Editing a nanobody against elongation factor 1-beta

The target was elongation factor 1-beta from a Candidatus Woesearchaeota archaeon.

Target sequence: MGFAVVTLKVMPSSPDTNLEELEIKVKEEITKFAGDGETKTEIKPVAFGLNSLNIIFVMDETKGSPDPVAEIVDKFEEVNSAEISDVRRALG

Starting nanobody (both chains are numbered sequentially): QVQLQESGGGLVQAGGSLRLSCVASGRTSDDMLTVWFRQAPGKERKFVAAIHEDIGLYAESVKGRFTISRDNAKNTVHLQMNSLKPEDTAVYYCHSYDFRTEENYWGKGTQVTVSS

Folding the sequences together gives this model.
């Protein structure tokens, strides 16, 4: 049974985007995919006034690839881009 | 060589609480994933909770009742189990994966018994 530590990087569409509200919407999609779990959110400056929302979560590898979560979030109107920026797999 | 030792199990009435500990002895890296599993008699081993740094994952059956946490200073992972139910009765095992060495470690388990 294996697990992975996954980072989802979300670029908002504008410096005015409410990151707290966006974080909630993104976490809901993560929960639909990975199930019950906690996340860690890091807000990282990218350019003047613009920040990326980086959300880290642990998942059971039997749930498949996390790519669909990024694809769903990428389509949010308040999101410029979303991608899986890191996957660290635990083989067990 | 790393060894894991679970503790904190015992007999408790339904609604009660227990705190399990998984202590790693030996030289560990700073990049460990730790998972709690449980196995009831005659059943397959089931996932309970996992932690990497401060990022946790829980089985739906324990969400809101169990909390996994890490104390890096003591190389210890805890599982706080609240609002215990008879169906939580099992042997609880910890398992760790070290991302730097790609090694797996298992504890020998601790018994949790929840009475009605």
């Amino acid at each position: 049974m294996g697990f992975a530590v996954v980072t989802l990087k979300v670029m908002p569409s504008s410096p005015d985007t409410n990151l707290e509200e966006l974080e909630i919407k993104v976490k809901e999609e993560i929960t639909k995919f990975a199930g019950d779990g906690e996340t860690k959110t890091e807000i990282k400056p990218v350019a003047f006034g613009l920040n990326s929302l980086n959300i880290i979560f642990v998942m059971d590898e039997t749930k498949g690839s996390p790519d669909p979560v990024a694809e769903i979030v990428d389509k949010f109107e308040e999101v410029n881009s979303a991608e899986i920026s890191d996957v660290r797999r635990a083989l067990g | 060589q790393v060894q894991l030792q679970e503790s904190g199990g015992g007999l408790v009435q339904a609604g009660g609480s227990l705190r399990l500990s998984c202590v790693a002895s030996g030289r560990t890296s700073d990049d460990m994933l730790t998972v709690w599993f449980r196995q009831a008699p005659g059943k397959e081993r089931k996932f309970v909770a996992a932690i990497h740094e401060d990022i946790g994952l829980y089985a739906e059956s324990v969400k809101g009742r169990f909390t996994i946490s890490r104390d890096n200073a003591k190389n210890t992972v805890h599982l706080q189990m609240n609002s215990l139910k008879p169906e939580d009765t099992a042997v609880y095992y910890c398992h760790s994966y070290d991302f730097r060495t790609e090694e797996n470690y298992w504890g020998k388990g601790t018994q949790v018994t929840v009475s009605s």

The structures and binding effects reported here came from prediction, not measurement.

The first candidate carried two edits in the binder's CDR2 loop, isoleucine 55 to asparagine and leucine 57 to tyrosine. Ile55 had nestled against target Thr39, Lys40, Ile56, Phe57 and Val58, and Leu57 against target Phe3, Val58 and Met59. Put simply, the pair made the binder stick far less tightly in the prediction. No reliable pose emerged. Either a polar amide on this largely nonpolar patch or a bulkier ring beside it could have been responsible.

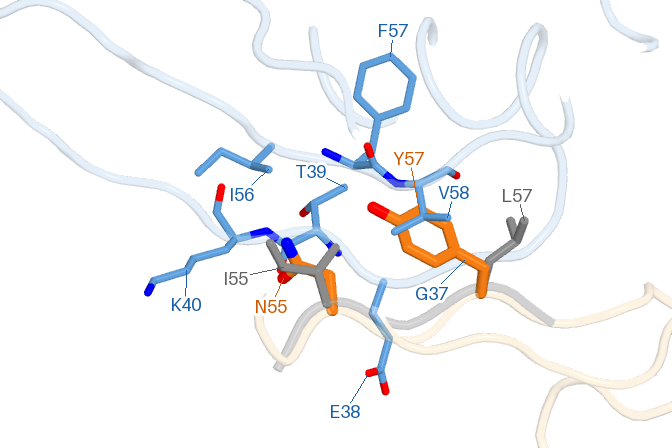
Isoleucine 55 to asparagine and leucine 57 to tyrosine near target Gly37 to Lys40 and Ile56 to Val58, with old side chains gray, new ones orange and target residues blue. Only one of the repeated predictions is pictured each time, with dashes for its possible hydrogen bonds; the description keeps to bonds found in a majority of the models.

The next candidate changed leucine 33 to phenylalanine in CDR1 and tyrosine 97 to proline in CDR3. Leu33 had touched target Phe3, and Tyr97 target Ala90 and Leu91. What these edits did was sharply reduce predicted binding. The complex could not be modelled with confidence. Proline may have distorted the backbone, or the new ring may have crowded target Phe3.

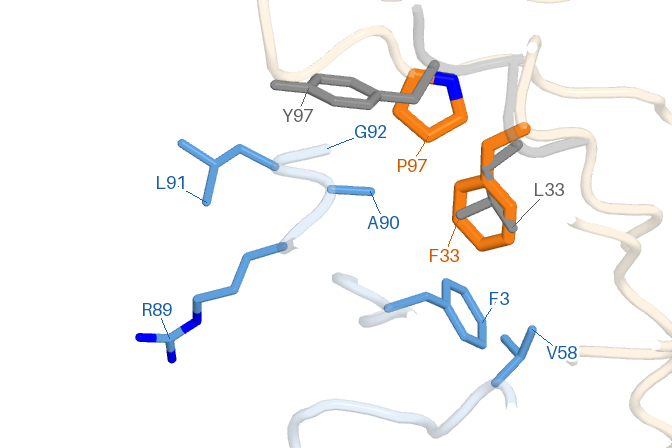
Leucine 33 to phenylalanine and tyrosine 97 to proline near target Phe3, Val58 and Arg89 to Gly92.

Phenylalanine 99 to isoleucine came next, in CDR3. The ring had rested on target Val5, Arg88, Arg89 and Ala90. With this edit in place, the binder was expected to bind far worse, and its placement became uncertain. Isoleucine is also hydrophobic, so the size and flat face of the ring probably mattered.

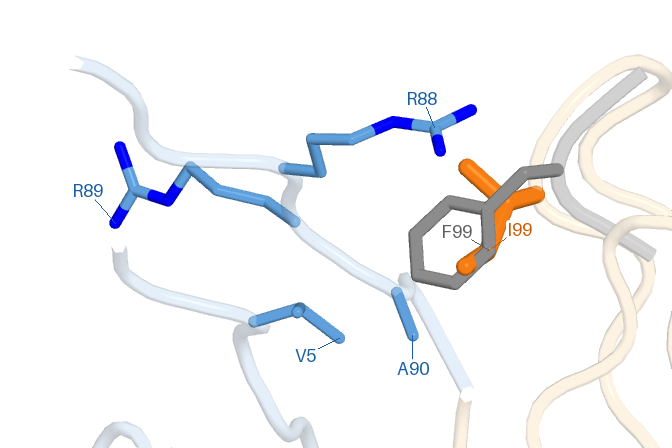
Phenylalanine 99 to isoleucine near target Val5 and Arg88 to Ala90.

Another candidate combined isoleucine 55 to leucine with phenylalanine 99 to alanine, altering the residues that covered the target's patches around Phe57 and Arg89. Following these edits, the target was predicted to be bound far worse than by the current lead, still the starting design. No dependable pose was found. Alanine removed the ring entirely, but its effect could not be separated from leucine's.

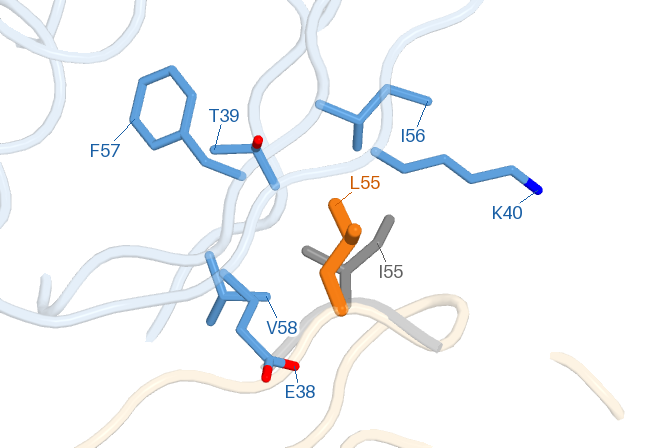
Isoleucine 55 to leucine near target Glu38 to Lys40 and Ile56 to Val58.

Isoleucine 55 to leucine was then tried alone, at the same spot against target Thr39, Lys40 and Ile56 to Val58. The edit made the modelled binder stick far less tightly, again without a trustworthy pose. The two side chains differ only in where they branch, which suggested that this patch selected for shape as well as hydrophobicity.

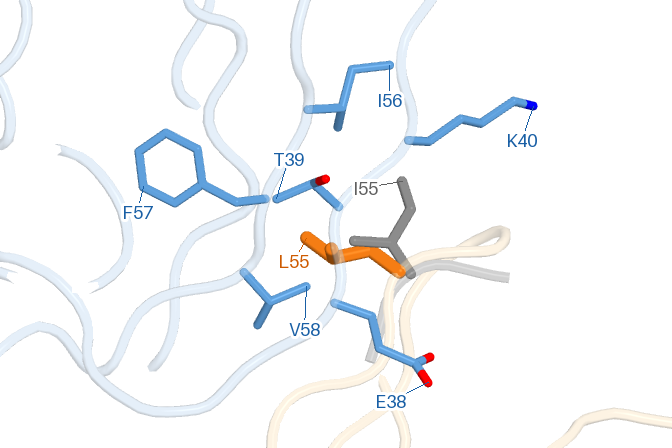
Isoleucine 55 to leucine beside target Thr39, Lys40 and Ile56 to Val58.

The following candidate changed aspartate 54 to glutamate in CDR2, where Asp54 had only grazed target Glu38. What this did was boost predicted binding, and the candidate became the current lead. Glu54 brushed both Glu38 and Lys40 on the target. The longer acid may have reached toward the lysine's positive charge, though the contact was faint.

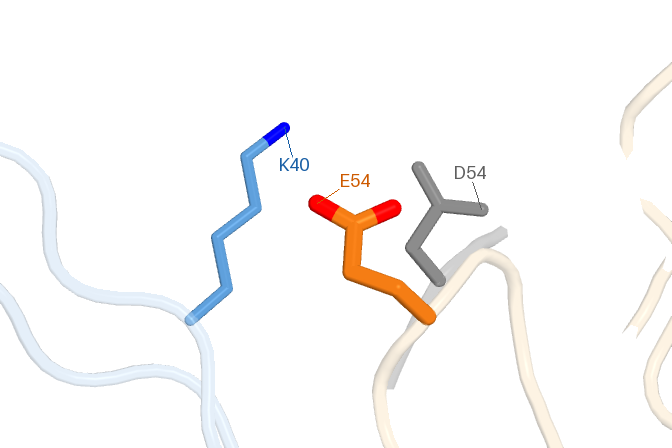
Aspartate 54 to glutamate near target Lys40.

Arginine 100 to aspartate reversed the charge of a CDR3 residue that had no lasting contact with the target. With it in place, the binder was computed to bind worse, and the edit was dropped. Asp100 made no lasting contact either, while binder Phe47 gained one with target Met1. These contacts did not explain the loss.

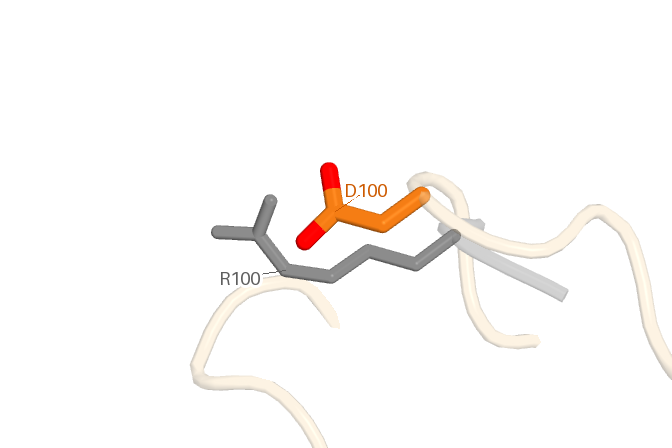
Arginine 100 to aspartate, with no target residue close enough to draw.

The next candidate paired glycine 56 to asparagine in CDR2 with tyrosine 97 to threonine. Gly56 had hydrogen-bonded through its backbone to target Glu38, and Tyr97 had lain on target Ala90 and Leu91. Following these edits, the target was predicted to be bound better than by the current lead, so both were kept. Asn56 preserved the backbone pairing, added a hydrogen bond to the backbone of target Glu38 and leaned against that residue. Thr97 retained only target Ala90, and binder Glu54 settled onto target Lys40. Firmer anchoring of CDR2 was a plausible reason, though neither edit was tested alone.

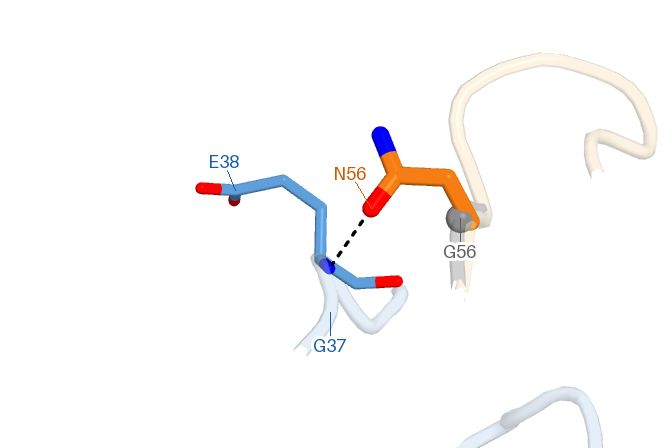
Glycine 56 to asparagine near target Gly37 and Glu38.

Both positions then changed again, asparagine 56 to serine and threonine 97 to serine, at their contacts with target Glu38 and Ala90 respectively. Put simply, the pair made the binder stick more tightly in the prediction, and this became the current lead. Ser56 kept both hydrogen bonds but no longer leaned on target Glu38, Ser97 still touched target Ala90, and binder Tyr58 gained contact with target Gly37. Smaller side chains may have let the binder sit closer.

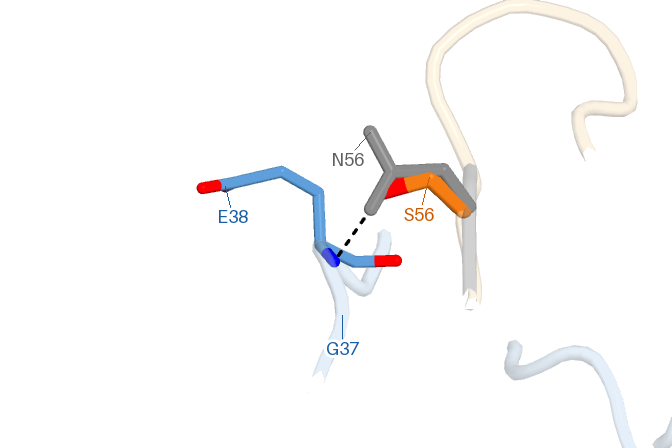
Asparagine 56 to serine near target Gly37 and Glu38.

Histidine 52 to valine in CDR2 was combined with serine 97 to tyrosine. His52 had rested on target Val5, and Ser97 on target Ala90. What these edits did was leave predicted binding about as it was, and neither was kept. Val52 only skimmed target Val5 and Val58, while Tyr97 regained target Leu91. Binder Glu60 also no longer sat near the like charge of target Asp36. Gains and losses may have cancelled.

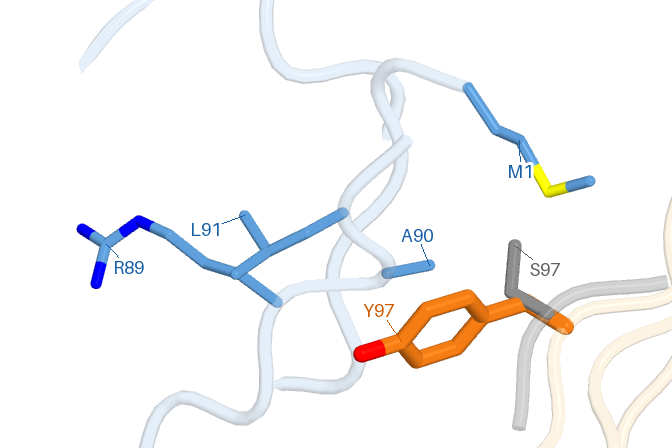
Serine 97 to tyrosine near target Met1 and Arg89 to Leu91.

Isoleucine 55 to arginine replaced the residue lodged against target Thr39, Lys40 and Ile56 to Val58. With this edit, the binder was expected to bind far worse. Arg55 found no stable partner. Binder Glu53 lost its salt bridge to target Lys40, Glu54 lost its contact with that lysine, and Leu33 left target Val58. A long, positive side chain probably fitted poorly on a nonpolar patch bordered by lysine.

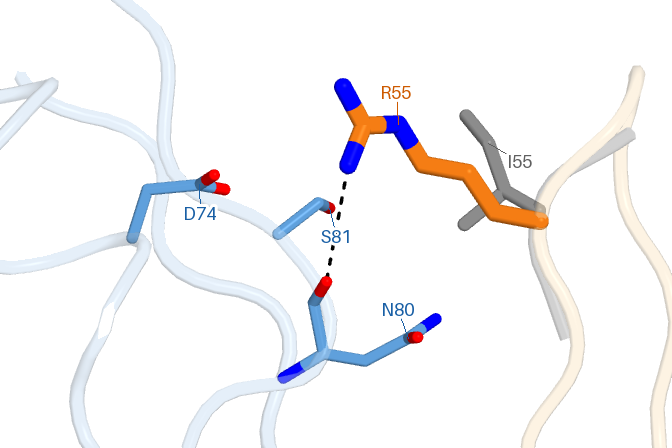
Isoleucine 55 to arginine, with target Asp74, Asn80 and Ser81 drawn.

Another candidate changed serine 56 to lysine and serine 97 to isoleucine. The serines had hydrogen-bonded to target Glu38 and touched target Ala90, respectively. Following these edits, the target was predicted to be bound worse than by the current lead. Lys56 kept the backbone pairing and formed a salt bridge with target Glu38, but lost serine's additional hydrogen bond. Ile97 still touched target Ala90, while binder Leu33 and Phe99 lost target Phe3 and Arg89, respectively. The salt bridge apparently could not offset these losses.

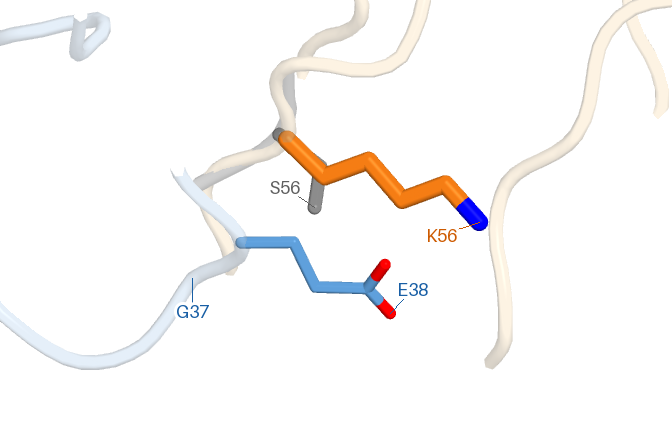
Serine 56 to lysine near target Gly37 and Glu38.

Glutamate 54 to aspartate shortened the side chain that lay against target Lys40. In the prediction, the binder stuck about as tightly as before, and Glu54 stayed. Asp54 merely grazed target Glu38. Glutamate's earlier advantage therefore seemed to depend on the surrounding residues, and its lysine contact looked dispensable here.

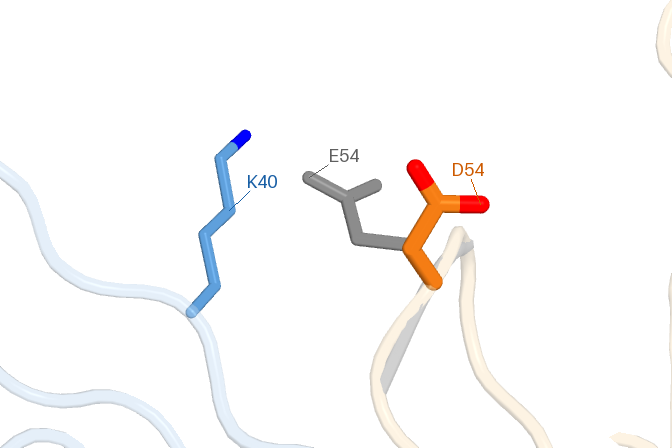
Glutamate 54 to aspartate near target Lys40.

Serine 56 to glycine removed the side chain from the residue hydrogen-bonded to target Glu38. What this did was greatly reduce predicted binding. The backbone pairing survived, but binder Leu33 traded target Val58 for Ala90, Glu54 lost target Lys40, and Leu57 lost target Gly35. This single edit suggested that serine held CDR2 in place, through its hydroxyl or by being less flexible than glycine.

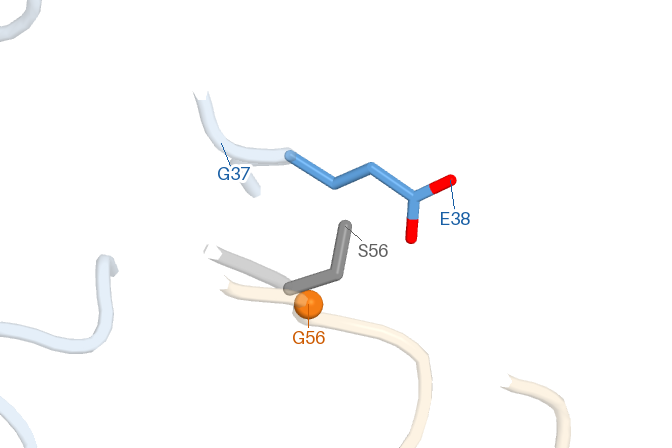
Serine 56 to glycine near target Gly37 and Glu38.

Serine 56 to aspartate was paired with asparagine 104 to glutamine in CDR3. Ser56 had bonded to the backbone of target Glu38, while Asn104 had hardly reached target Leu91. With both in place, the binder was computed to bind far worse, and no convincing pose remained. Repulsion between Asp56 and target Glu38 was a likely cause, although Gln104 could have contributed.

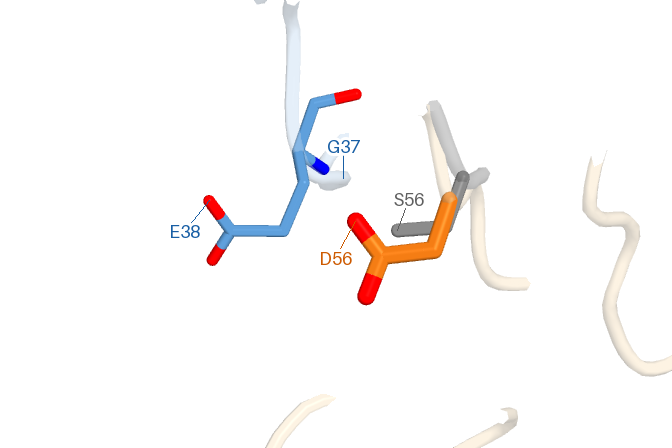
Serine 56 to aspartate near target Gly37 and Glu38.

A further candidate changed leucine 33 to aspartate and serine 97 to alanine. Leu33 had lain against target Phe3 and Val58, and Ser97 against target Ala90. Following these edits, the target was predicted to be bound far worse than by the current lead. The binder could not be reliably placed. Burying a charge against two hydrophobic residues seemed the likelier problem, but the edits were not separated.

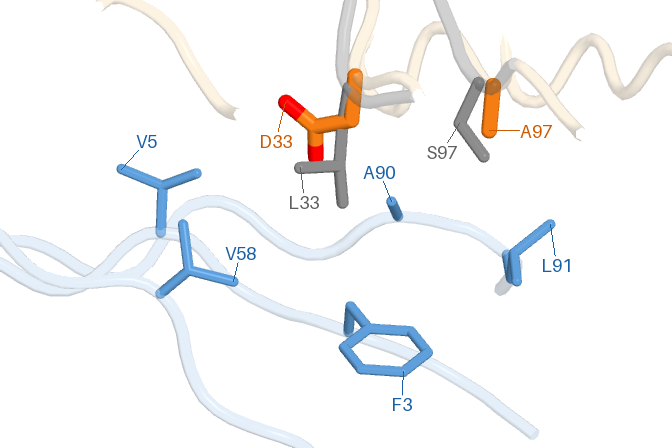
Leucine 33 to aspartate and serine 97 to alanine near target Phe3, Val5, Val58, Ala90 and Leu91.

The best design overall carried aspartate 54 to glutamate, glycine 56 to serine and tyrosine 97 to serine. It was predicted to bind far better than the starting nanobody, with a confidently modelled interface.

Final sequence: QVQLQESGGGLVQAGGSLRLSCVASGRTSDDMLTVWFRQAPGKERKFVAAIHEEISLYAESVKGRFTISRDNAKNTVHLQMNSLKPEDTAVYYCHSSDFRTEENYWGKGTQVTVSS

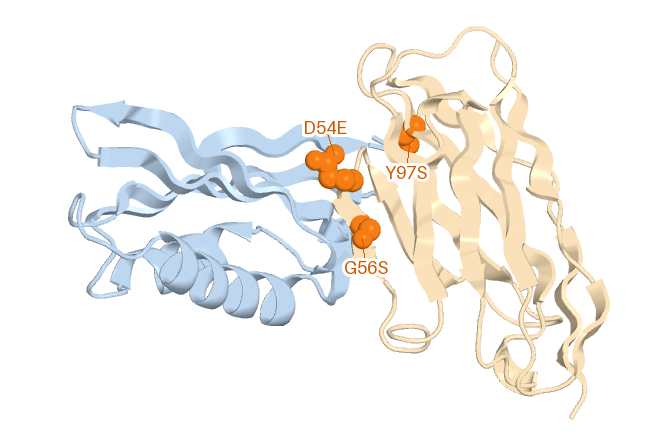
The final complex, with the target pale blue, the binder pale orange and side chains that differ from the start as orange spheres.

The predictions favored a binder with closely fitted hydrophobic side chains: Ile55 on the target's patch around Phe57, and aromatic Phe99 over target Val5 and Arg88 to Ala90. Binder Leu33 and Leu57 covered neighboring nonpolar surface, though they were only edited in pairs with other positions. Binder residues 56 and 58 paired their backbones with target Glu38 and Asp36, and position 56 did best with a small, neutral hydrogen-bonding side chain, serine. Salt bridges from binder Asp31, Glu53 and Lys63 to target Arg88, Lys40 and Asp36 were present but never edited. Position 54 accepted either acid in the best design, and position 97 appeared fairly tolerant. The predictions argued against replacing Ile55 or Phe99, even with similar residues, and against glycine at 56 or aspartate at 100. Less directly, they disfavored charges at 33 or 56 and proline at 97.